# Editing an antibody Fv against FMP46

Target, the putative mitochondrial redox protein FMP46 from Eremothecium (possibly one domain of it): MSLLRTLQMQPRVITVFAEHANVGAASEILGALKTASGPKCKVQVSTMFPTLEQLIYMSEINRTAVAAQVPRLSELLQKPSFSEEFSSPLAQCTQDGVWRSQGGLWVDWEKRLLGADGQSVHELLGSSTMTID

Starting antibody Fv: VH: QVQLKESGPGLVAPSQSLSITCTVSGFPLSDFHVHWVRQPPGKGLEWLGVISIGGFTEYNSALMSRLSINRDNSKSQVFLKLNSLQTDDTAIYYCARGDLSYIDALHYWGQGTLVTVSA VL: DIQMTQSPASLSASVGETVTITCRASENVFDFLAWYQHKQGKSPQLLVYNADNLAEGVPSRFSGSGSGTQFSLKINSLQPEDFGSYYCQHDLQFPYTFGGGTKLEIK

A model of the two together, with the target as the first chain:
Amino acid sequence: MSLLRTLQMQPRVITVFAEHANVGAASEILGALKTASGPKCKVQVSTMFPTLEQLIYMSEINRTAVAAQVPRLSELLQKPSFSEEFSSPLAQCTQDGVWRSQGGLWVDWEKRLLGADGQSVHELLGSSTMTID
Amino acid sequence: QVQLKESGPGLVAPSQSLSITCTVSGFPLSDFHVHWVRQPPGKGLEWLGVISIGGFTEYNSALMSRLSINRDNSKSQVFLKLNSLQTDDTAIYYCARGDLSYIDALHYWGQGTLVTVSA
Amino acid sequence: DIQMTQSPASLSASVGETVTITCRASENVFDFLAWYQHKQGKSPQLLVYNADNLAEGVPSRFSGSGSGTQFSLKINSLQPEDFGSYYCQHDLQFPYTFGGGTKLEIK
Repeated sequence: MSLLRTLQMQPRVITVFAEHANVGAASEILGALKTASGPKCKVQVSTMFPTLEQLIYMSEINRTAVAAQVPRLSELLQKPSFSEEFSSPLAQCTQDGVWRSQGGLWVDWEKRLLGADGQSVHELLGSSTMTID
Repeated sequence: QVQLKESGPGLVAPSQSLSITCTVSGFPLSDFHVHWVRQPPGKGLEWLGVISIGGFTEYNSALMSRLSINRDNSKSQVFLKLNSLQTDDTAIYYCARGDLSYIDALHYWGQGTLVTVSA
Repeated sequence: DIQMTQSPASLSASVGETVTITCRASENVFDFLAWYQHKQGKSPQLLVYNADNLAEGVPSRFSGSGSGTQFSLKINSLQPEDFGSYYCQHDLQFPYTFGGGTKLEIK
């Protein structure tokens, strides 16, 4: 265990964006994360749409997966950061047509990994390098 | 004013290496991805690769074993190296960037530099 | 890799005519599609990005449309300066491949 963890370094965070944690892709992702993520990770669920800054970062990681989950992604990426979609409830985003119902995205912010299903968790976190601390 | 300018060797023999420098001005290189594109005579545009803001590279699959791209932000320069040249590597070589750091449609292009690979 | 197929490979038209060039992606690229004009002896010029957004300074007679795997560039009321080659390119995921090009000749 590194001295940096002892000195209150923040844990690595994996965020799961999903309207509901117990349905569809979100439940598959969370299940896969319980077996694939290391003990130094915090897994959190967000029921809010990403901020513009988060959406840009996510799109740089895996634009294909984000575009598949977020209809009108190219339009949203060009909106001002104060636009109502950003940080709004995913339930509302689903009704507004900018989030696919029962879908989800998971993001490892530090390792820059992103996927939309449980299989991608196993494929991407299972192949993580030993230098990722 | 955003500008990119390629500088290359002109004529190079087969089996040798090609080095091209893209010098930029009018914007901070550290804030942008830079792409390389070439056009062989009588053929279409071919995307060669990109170097990201963070220094990650991605290459055209057919060329990745011979191609490397590097950047030096302090000199406002991006470098293309292509090894083991063949005559069909003859082309006009361009560097280009998008309008915003996260938009990859290529709004700005250099003037291009012709490289001829001949025995 | 995502392959981009353009058609036609060449076409001829008269000044004042309307032409349409098409581009097909081998996979869904959503609207991450750009069009370029390339005239002999000049650098390529961006015409359209994100499938239907006209780049700054491009005449309104140019327009893009489509999504997913099928895209079109339309040029209304052709002008003499519109001759040259046209290329589509996707920018969904690397590599950002170009279409094979369309050579437009003005009669």

The site is mostly helical, spanning Ile56, Glu60, Arg63, Thr64, Ala67, Ala68, Leu73, Ser74, Leu77 and Gln78, with Arg112 on a strand. Target residues carry no prefix, while H: and L: mark the antibody's heavy and light chains, each numbered sequentially. All structures and changes in binding here are predictions, not measurements. Each mutant is compared with the template, the best design up to that point.

## H:Y102F + L:F30K

H:Tyr102 in CDR-H3 rests against Ile56, and L:Phe30 in CDR-L1 covers Ala67 and Ala68. The modelled interface deteriorates sharply, and no reliable pose emerges. Losing a hydroxyl is the milder change, so the likelier culprit is a charged lysine placed over nonpolar alanines.

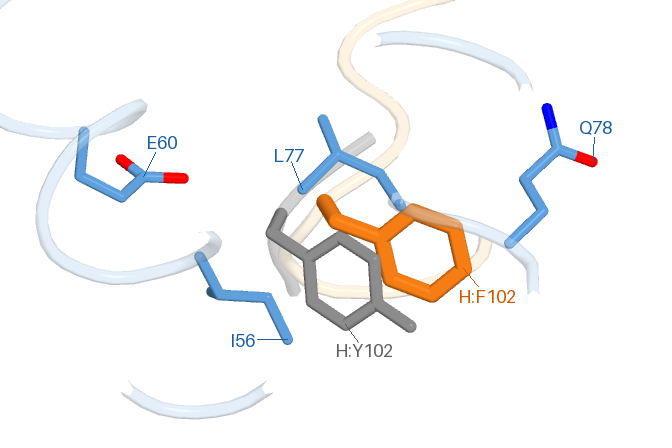
H:Y102F overlaid on the template's pose near Ile56 and Leu77, with the old side chain gray, the new one orange and target residues blue. In every panel, a dashed line is a polar contact in that particular model; some don't hold up in repeat predictions, and the text doesn't count them.

## L:F30M + L:L92Y

L:Phe30 lies on the alanine pair, while L:Leu92 in CDR-L3 contacts Arg63 and Thr64. Again the modelled interface deteriorates badly, leaving the antibody's placement uncertain. Flexible methionine may be a poor substitute for a flat ring, or tyrosine may be too bulky for position 92.

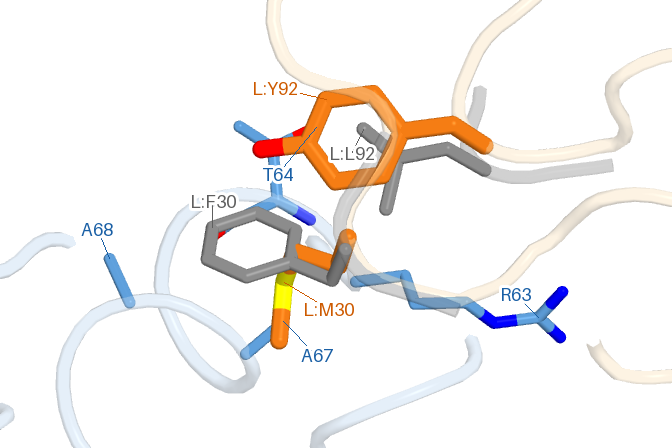
L:F30M and L:L92Y overlaid on the template's pose beside Arg63, Thr64, Ala67 and Ala68.

## L:F32Y + L:D91R

L:Phe32 sits against Arg63, Leu73 and Ser74, and L:Asp91 hydrogen-bonds to Arg63 through its backbone. A large deterioration follows, with no dependable model of the complex. The new arginine could repel Arg63, and the tyrosine hydroxyl may not fit a snug site.

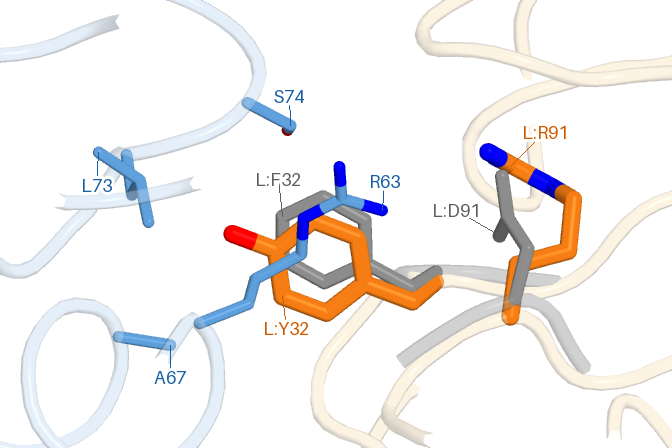
L:F32Y and L:D91R overlaid on the template's pose around Arg63, Leu73 and Ser74.

## L:N53P + L:L92I

L:Asn53 in CDR-L2 only grazes Gln78, whereas L:Leu92 leans on Arg63 and Thr64. The modelled interface improves, making this mutant the template.

L:Ile92 keeps the leucine's partners, and L:Pro53 has no lasting target contact. Elsewhere, L:Asp91 gains a salt bridge to Arg63, and H:Tyr102 now packs against Leu77 and hydrogen-bonds to its backbone. Proline and β-branched isoleucine both restrict the backbone and may settle the loops, though neither can be credited separately.

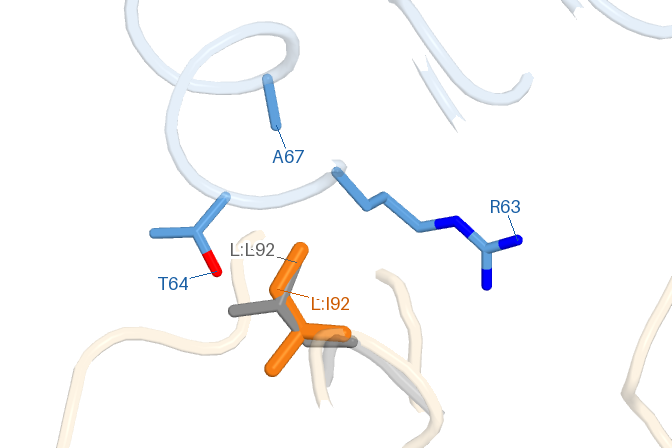
L:L92I beside Arg63, Thr64 and Ala67.

## L:F30T + L:Q93A

L:Phe30 spans both alanines, and L:Gln93 hydrogen-bonds to Thr64. With both shortened, the modelled interface deteriorates severely. L:Thr30 reaches Ala67 but not Ala68, and L:Ala93 merely brushes Thr64. Lost nonpolar coverage and the missing hydrogen bond may both contribute.

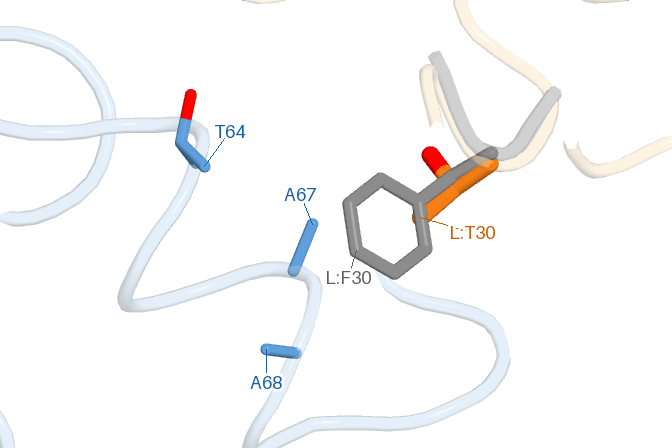
L:F30T near Thr64, Ala67 and Ala68.

## H:S101K + L:Q93N

H:Ser101 in CDR-H3 has marginal contact with Glu60, and L:Gln93 bonds to Thr64. The modelled interface is essentially unchanged, so the template stays.

L:Asn93 keeps the Thr64 hydrogen bond and adds one to the Arg63 backbone. H:Lys101 skims Gln78 instead of pairing with Glu60, and H:Tyr102 loses its bond to Leu77. Gains and losses may cancel.

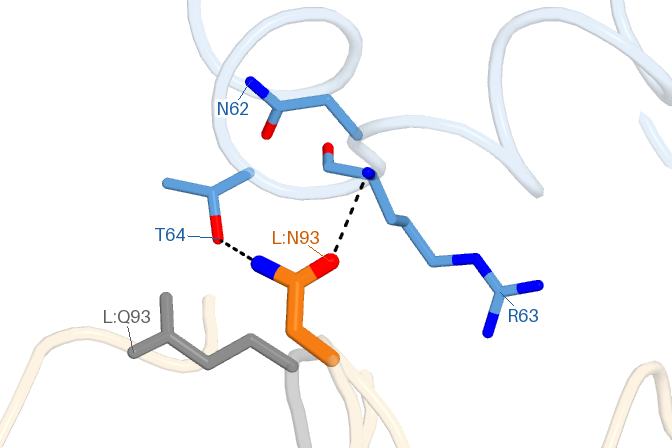
L:Q93N next to Asn62, Arg63 and Thr64.

## H:F56R + H:S101R + L:F30Y

H:Phe56 in CDR-H2 has no consistent partner, H:Ser101 grazes Glu60, and L:Phe30 covers the alanines. Together, the edits make the modelled interface deteriorate steeply.

H:Arg56 approaches the similarly charged Arg112, H:Arg101 lies against Gln78, and L:Tyr30 retains both alanines. H:Tyr102 loses its hold on Ile56 and Leu77, which may explain the decline, although the responsible edit is unclear.

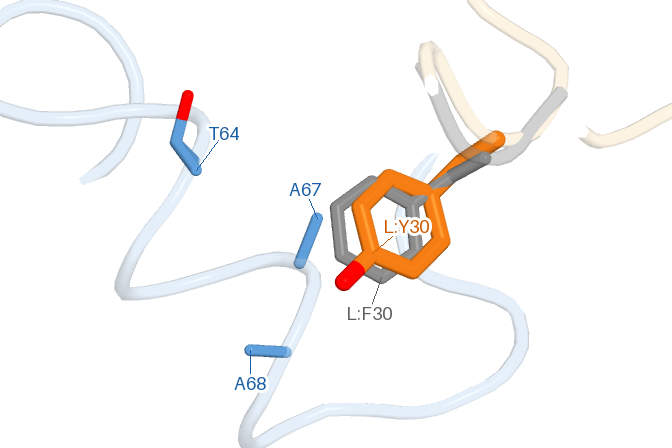
L:F30Y by Thr64, Ala67 and Ala68.

## H:F56R + L:F94Y

Neither H:Phe56 nor L:Phe94 in CDR-L3 touches the target consistently. Here the modelled interface improves, and both edits join the template.

H:Arg56 packs against Arg112 despite their shared charge, while L:Tyr94 still lacks a steady partner. Arginines can stack their flat guanidinium groups, which may offset repulsion, but the tyrosine could also help indirectly. The result suggests that the previous mutant suffered mainly from H:S101R or L:F30Y.

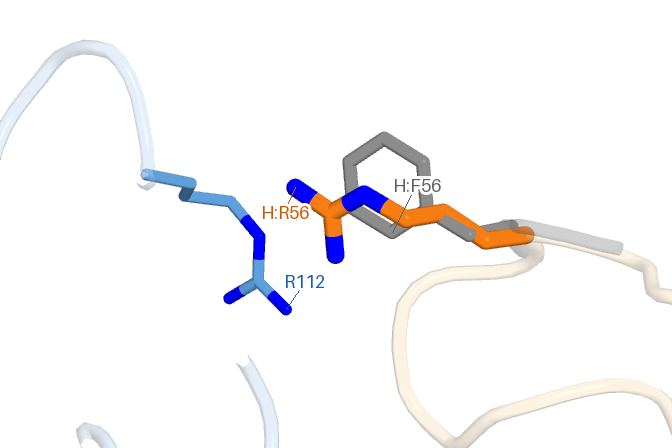
H:F56R alongside Arg112.

## H:H33R + L:F32Q

H:His33 in CDR-H1 hydrogen-bonds to Glu60, and L:Phe32 contacts Arg63, Leu73 and Ser74. The modelled interface deteriorates drastically, and the antibody adopts another pose.

H:Arg33 now bonds to Ser87, while L:Gln32 meets Gln44 and Val45 and bonds to the Val45 backbone. The relocation suggests that one or both original residues anchor the Fv at its site.

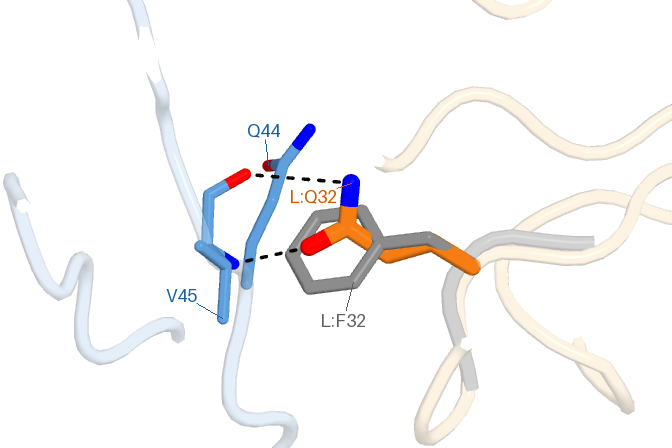
L:F32Q near Gln44 and Val45, with the old binder overlaid on the mutant's pose.

## H:G98T + H:S101R + L:F30Y

H:Gly98 in CDR-H3 makes no regular target contact, H:Ser101 lightly touches Glu60, and L:Phe30 caps the alanines. The deterioration is large, and no credible pose is found. H:S101R and L:F30Y again appear together in a losing mutant, and replacing glycine may additionally strain the loop.

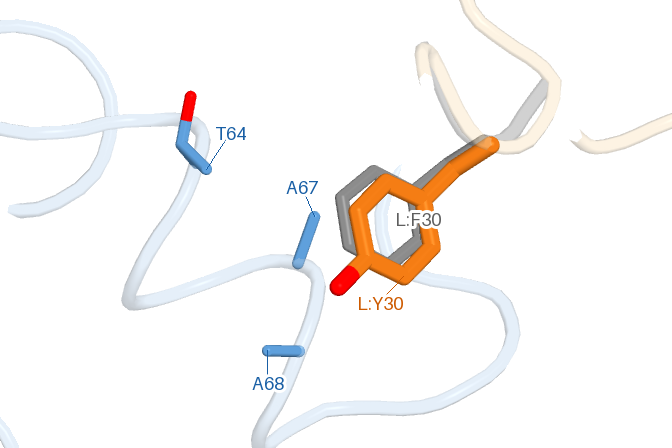
L:F30Y overlaid on the template's pose at Thr64, Ala67 and Ala68.

## H:Y102H + H:I103V

H:Tyr102 contacts Ile56 and Leu77 and bonds to the Leu77 backbone, while H:Ile103 just reaches Gln78. The modelled interface holds level, and the template is retained.

H:His102 reproduces the tyrosine's contacts, H:Val103 loses touch with the target, and L:Phe32 gains Leu77. A smaller ring seems sufficient at position 102.

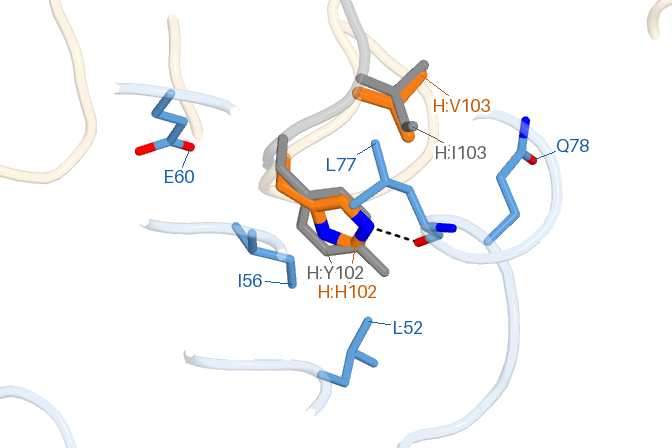
H:Y102H and H:I103V near Ile56, Leu77 and Gln78.

## H:R56T + H:D104E + L:F30I

H:Arg56 lies against Arg112, H:Asp104 in CDR-H3 forms a salt bridge with Arg63, and L:Phe30 covers the alanines. The modelled interface deteriorates so far that no pose can be trusted. Glutamate preserves the charge, so suspicion falls more on losing the phenyl ring or the Arg112 contact, though the longer acid might also fit poorly.

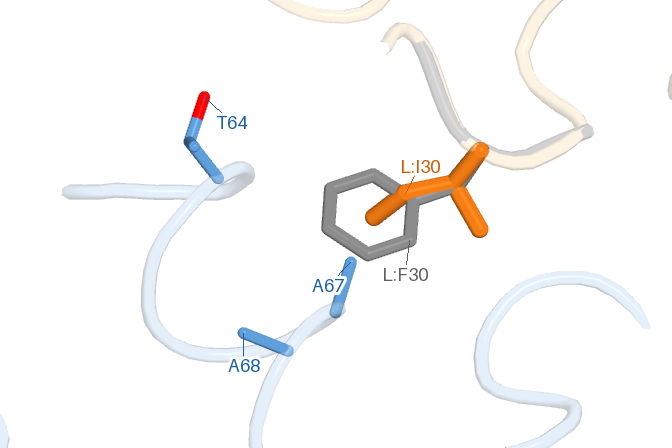
L:F30I overlaid on the template's pose by Thr64, Ala67 and Ala68.

## H:Y102W + H:D104Y + L:N50Y

H:Tyr102 engages Ile56 and Leu77, H:Asp104 pairs with Arg63, and L:Asn50 in CDR-L2 touches Ser74. The modelled interface deteriorates, though less than in the earlier losses.

H:Trp102 keeps the tyrosine's contacts and adds a hydrogen bond from its backbone to Arg63. H:Tyr104 gives up the salt bridge, instead packing against Arg63 and bonding to Glu60, and L:Tyr50 extends to Gln78. These contacts do not explain the decline; enlarging all three side chains may crowd the site.

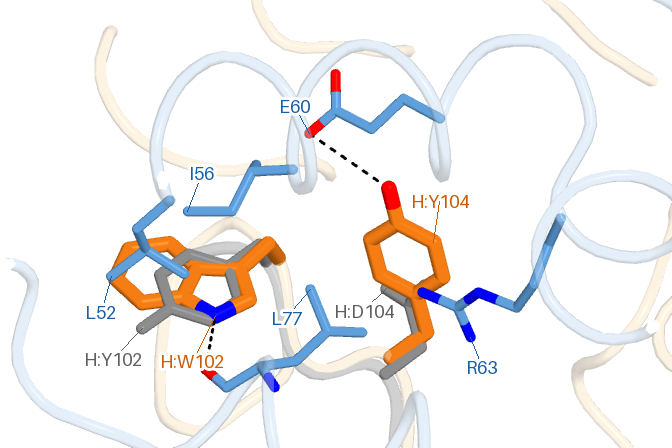
H:Y102W and H:D104Y among Ile56, Glu60, Arg63 and Leu77.

## L:F32Y + L:Y49I

L:Phe32 nestles against Arg63, Leu73 and Ser74, and the framework residue L:Tyr49 brushes Gln78. This pair brings a severe deterioration and an unresolved pose. Every mutant that gives position 32 a polar group has fared badly, suggesting a need for a nonpolar ring, although losing L:Tyr49 could also unsettle nearby loops.

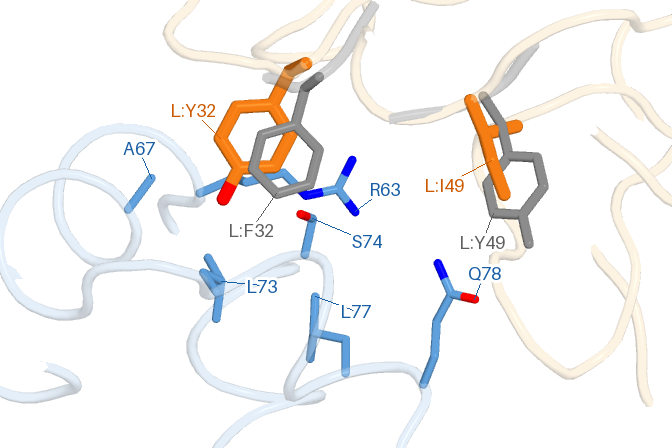
L:F32Y and L:Y49I overlaid on the template's pose near Arg63, Leu73, Ser74 and Gln78.

## L:F30Y + L:Y96W

L:Phe30 rests on the alanines, and L:Tyr96 in CDR-L3 hydrogen-bonds to Arg63. Once more the modelled interface deteriorates greatly.

L:Tyr30 still covers both alanines, but L:Trp96 has no stable target contact, and H:Tyr102 loses its bond to Leu77. The missing hydrogen bonds offer one explanation. L:F30Y also remains suspect, since every mutant carrying it does poorly.

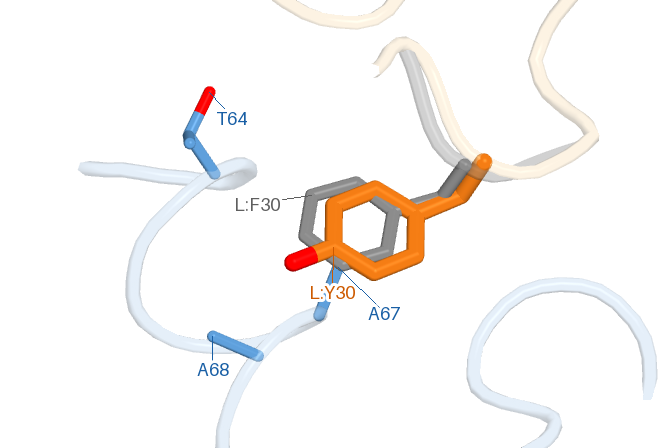
L:F30Y facing Thr64, Ala67 and Ala68.

## H:G54D + H:Y102V + H:D104F

H:Gly54 in CDR-H2 has no persistent target contact. H:Tyr102 packs against Ile56 and Leu77 and bonds to the Leu77 backbone, and H:Asp104 holds its salt bridge with Arg63. The modelled interface improves, and all three edits enter the template.

H:Val102 keeps the packing without the hydrogen bond, H:Phe104 lies against Arg63 and Leu77, and H:Ile103 now packs against Gln78. H:Asp54 finds no regular partner. Nonpolar packing, perhaps with a cation–π interaction at Arg63, appears to outweigh the lost polar bonds. Valine may leave room for a ring at 104 that tryptophan did not, but no mutant isolates these edits.

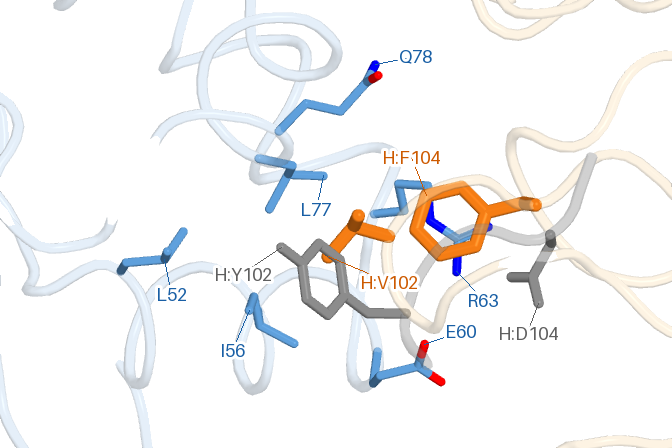
H:Y102V and H:D104F amid Ile56, Arg63, Leu77 and Gln78.

## L:N50D + L:I92N + L:Q93N

L:Asn50 touches Ser74, L:Ile92 packs against Arg63 and Thr64, and L:Gln93 bonds to Thr64. The modelled interface deteriorates heavily, with no convincing pose. Asparagine at 93 appeared tolerable earlier, so the lost hydrophobic side chain at 92 or the new charge at 50 is the more probable cause.

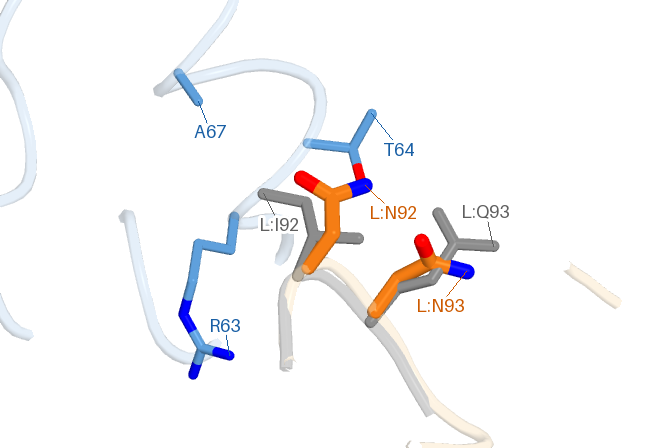
L:I92N and L:Q93N overlaid on the template's pose beside Arg63, Thr64 and Ala67.

## The resulting design

The best design carries H:G54D + H:F56R + H:Y102V + H:D104F + L:N53P + L:L92I + L:F94Y. Its modelled interface is much improved over the start, and its pose is predicted with confidence.

Final sequence: VH: QVQLKESGPGLVAPSQSLSITCTVSGFPLSDFHVHWVRQPPGKGLEWLGVISIDGRTEYNSALMSRLSINRDNSKSQVFLKLNSLQTDDTAIYYCARGDLSVIFALHYWGQGTLVTVSA VL: DIQMTQSPASLSASVGETVTITCRASENVFDFLAWYQHKQGKSPQLLVYNADPLAEGVPSRFSGSGSGTQFSLKINSLQPEDFGSYYCQHDIQYPYTFGGGTKLEIK

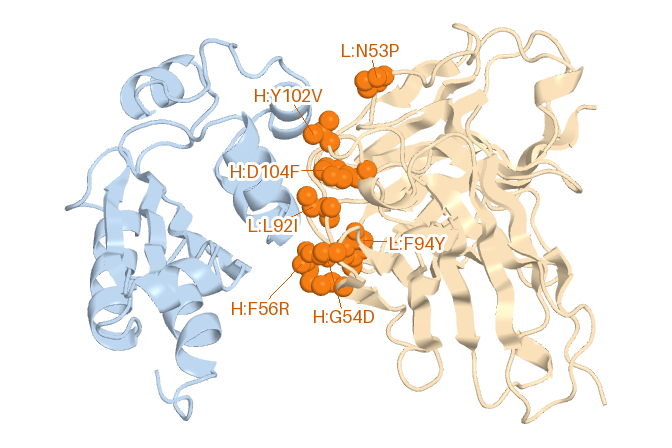
The whole final complex, with the target pale blue, the binder pale orange and side chains that differ from the start as orange spheres.

## What the target wants

The predictions favor nonpolar packing around Arg63 and the neighboring helical surface. Keep L:Phe30 over Ala67 and Ala68, and L:Phe32 against Arg63, Leu73 and Ser74. Every mutant replacing either does far worse, even with tyrosine, although each also carries other edits. A branched aliphatic residue suits L:92. In CDR-H3, the favored combination is compact H:Val102 on Ile56 and Leu77, H:Ile103 on Gln78, and aromatic H:Phe104 on Arg63 and Leu77, where a salt bridge proves dispensable.

The models also favor retaining the surrounding hydrogen bonds: H:His33 to Glu60, L:Asp31 to Ser74, an amide side chain at L:93 to Thr64, and L:Tyr96 and the L:Asp91 backbone to Arg63. H:Arg56 can sit against Arg112 despite its charge.

More tentatively, because the edits come in groups, the predictions argue against arginine at H:33, H:101 or L:91, against tyrosine or asparagine at L:92, and against enlarging H:102, H:104 and L:50 together.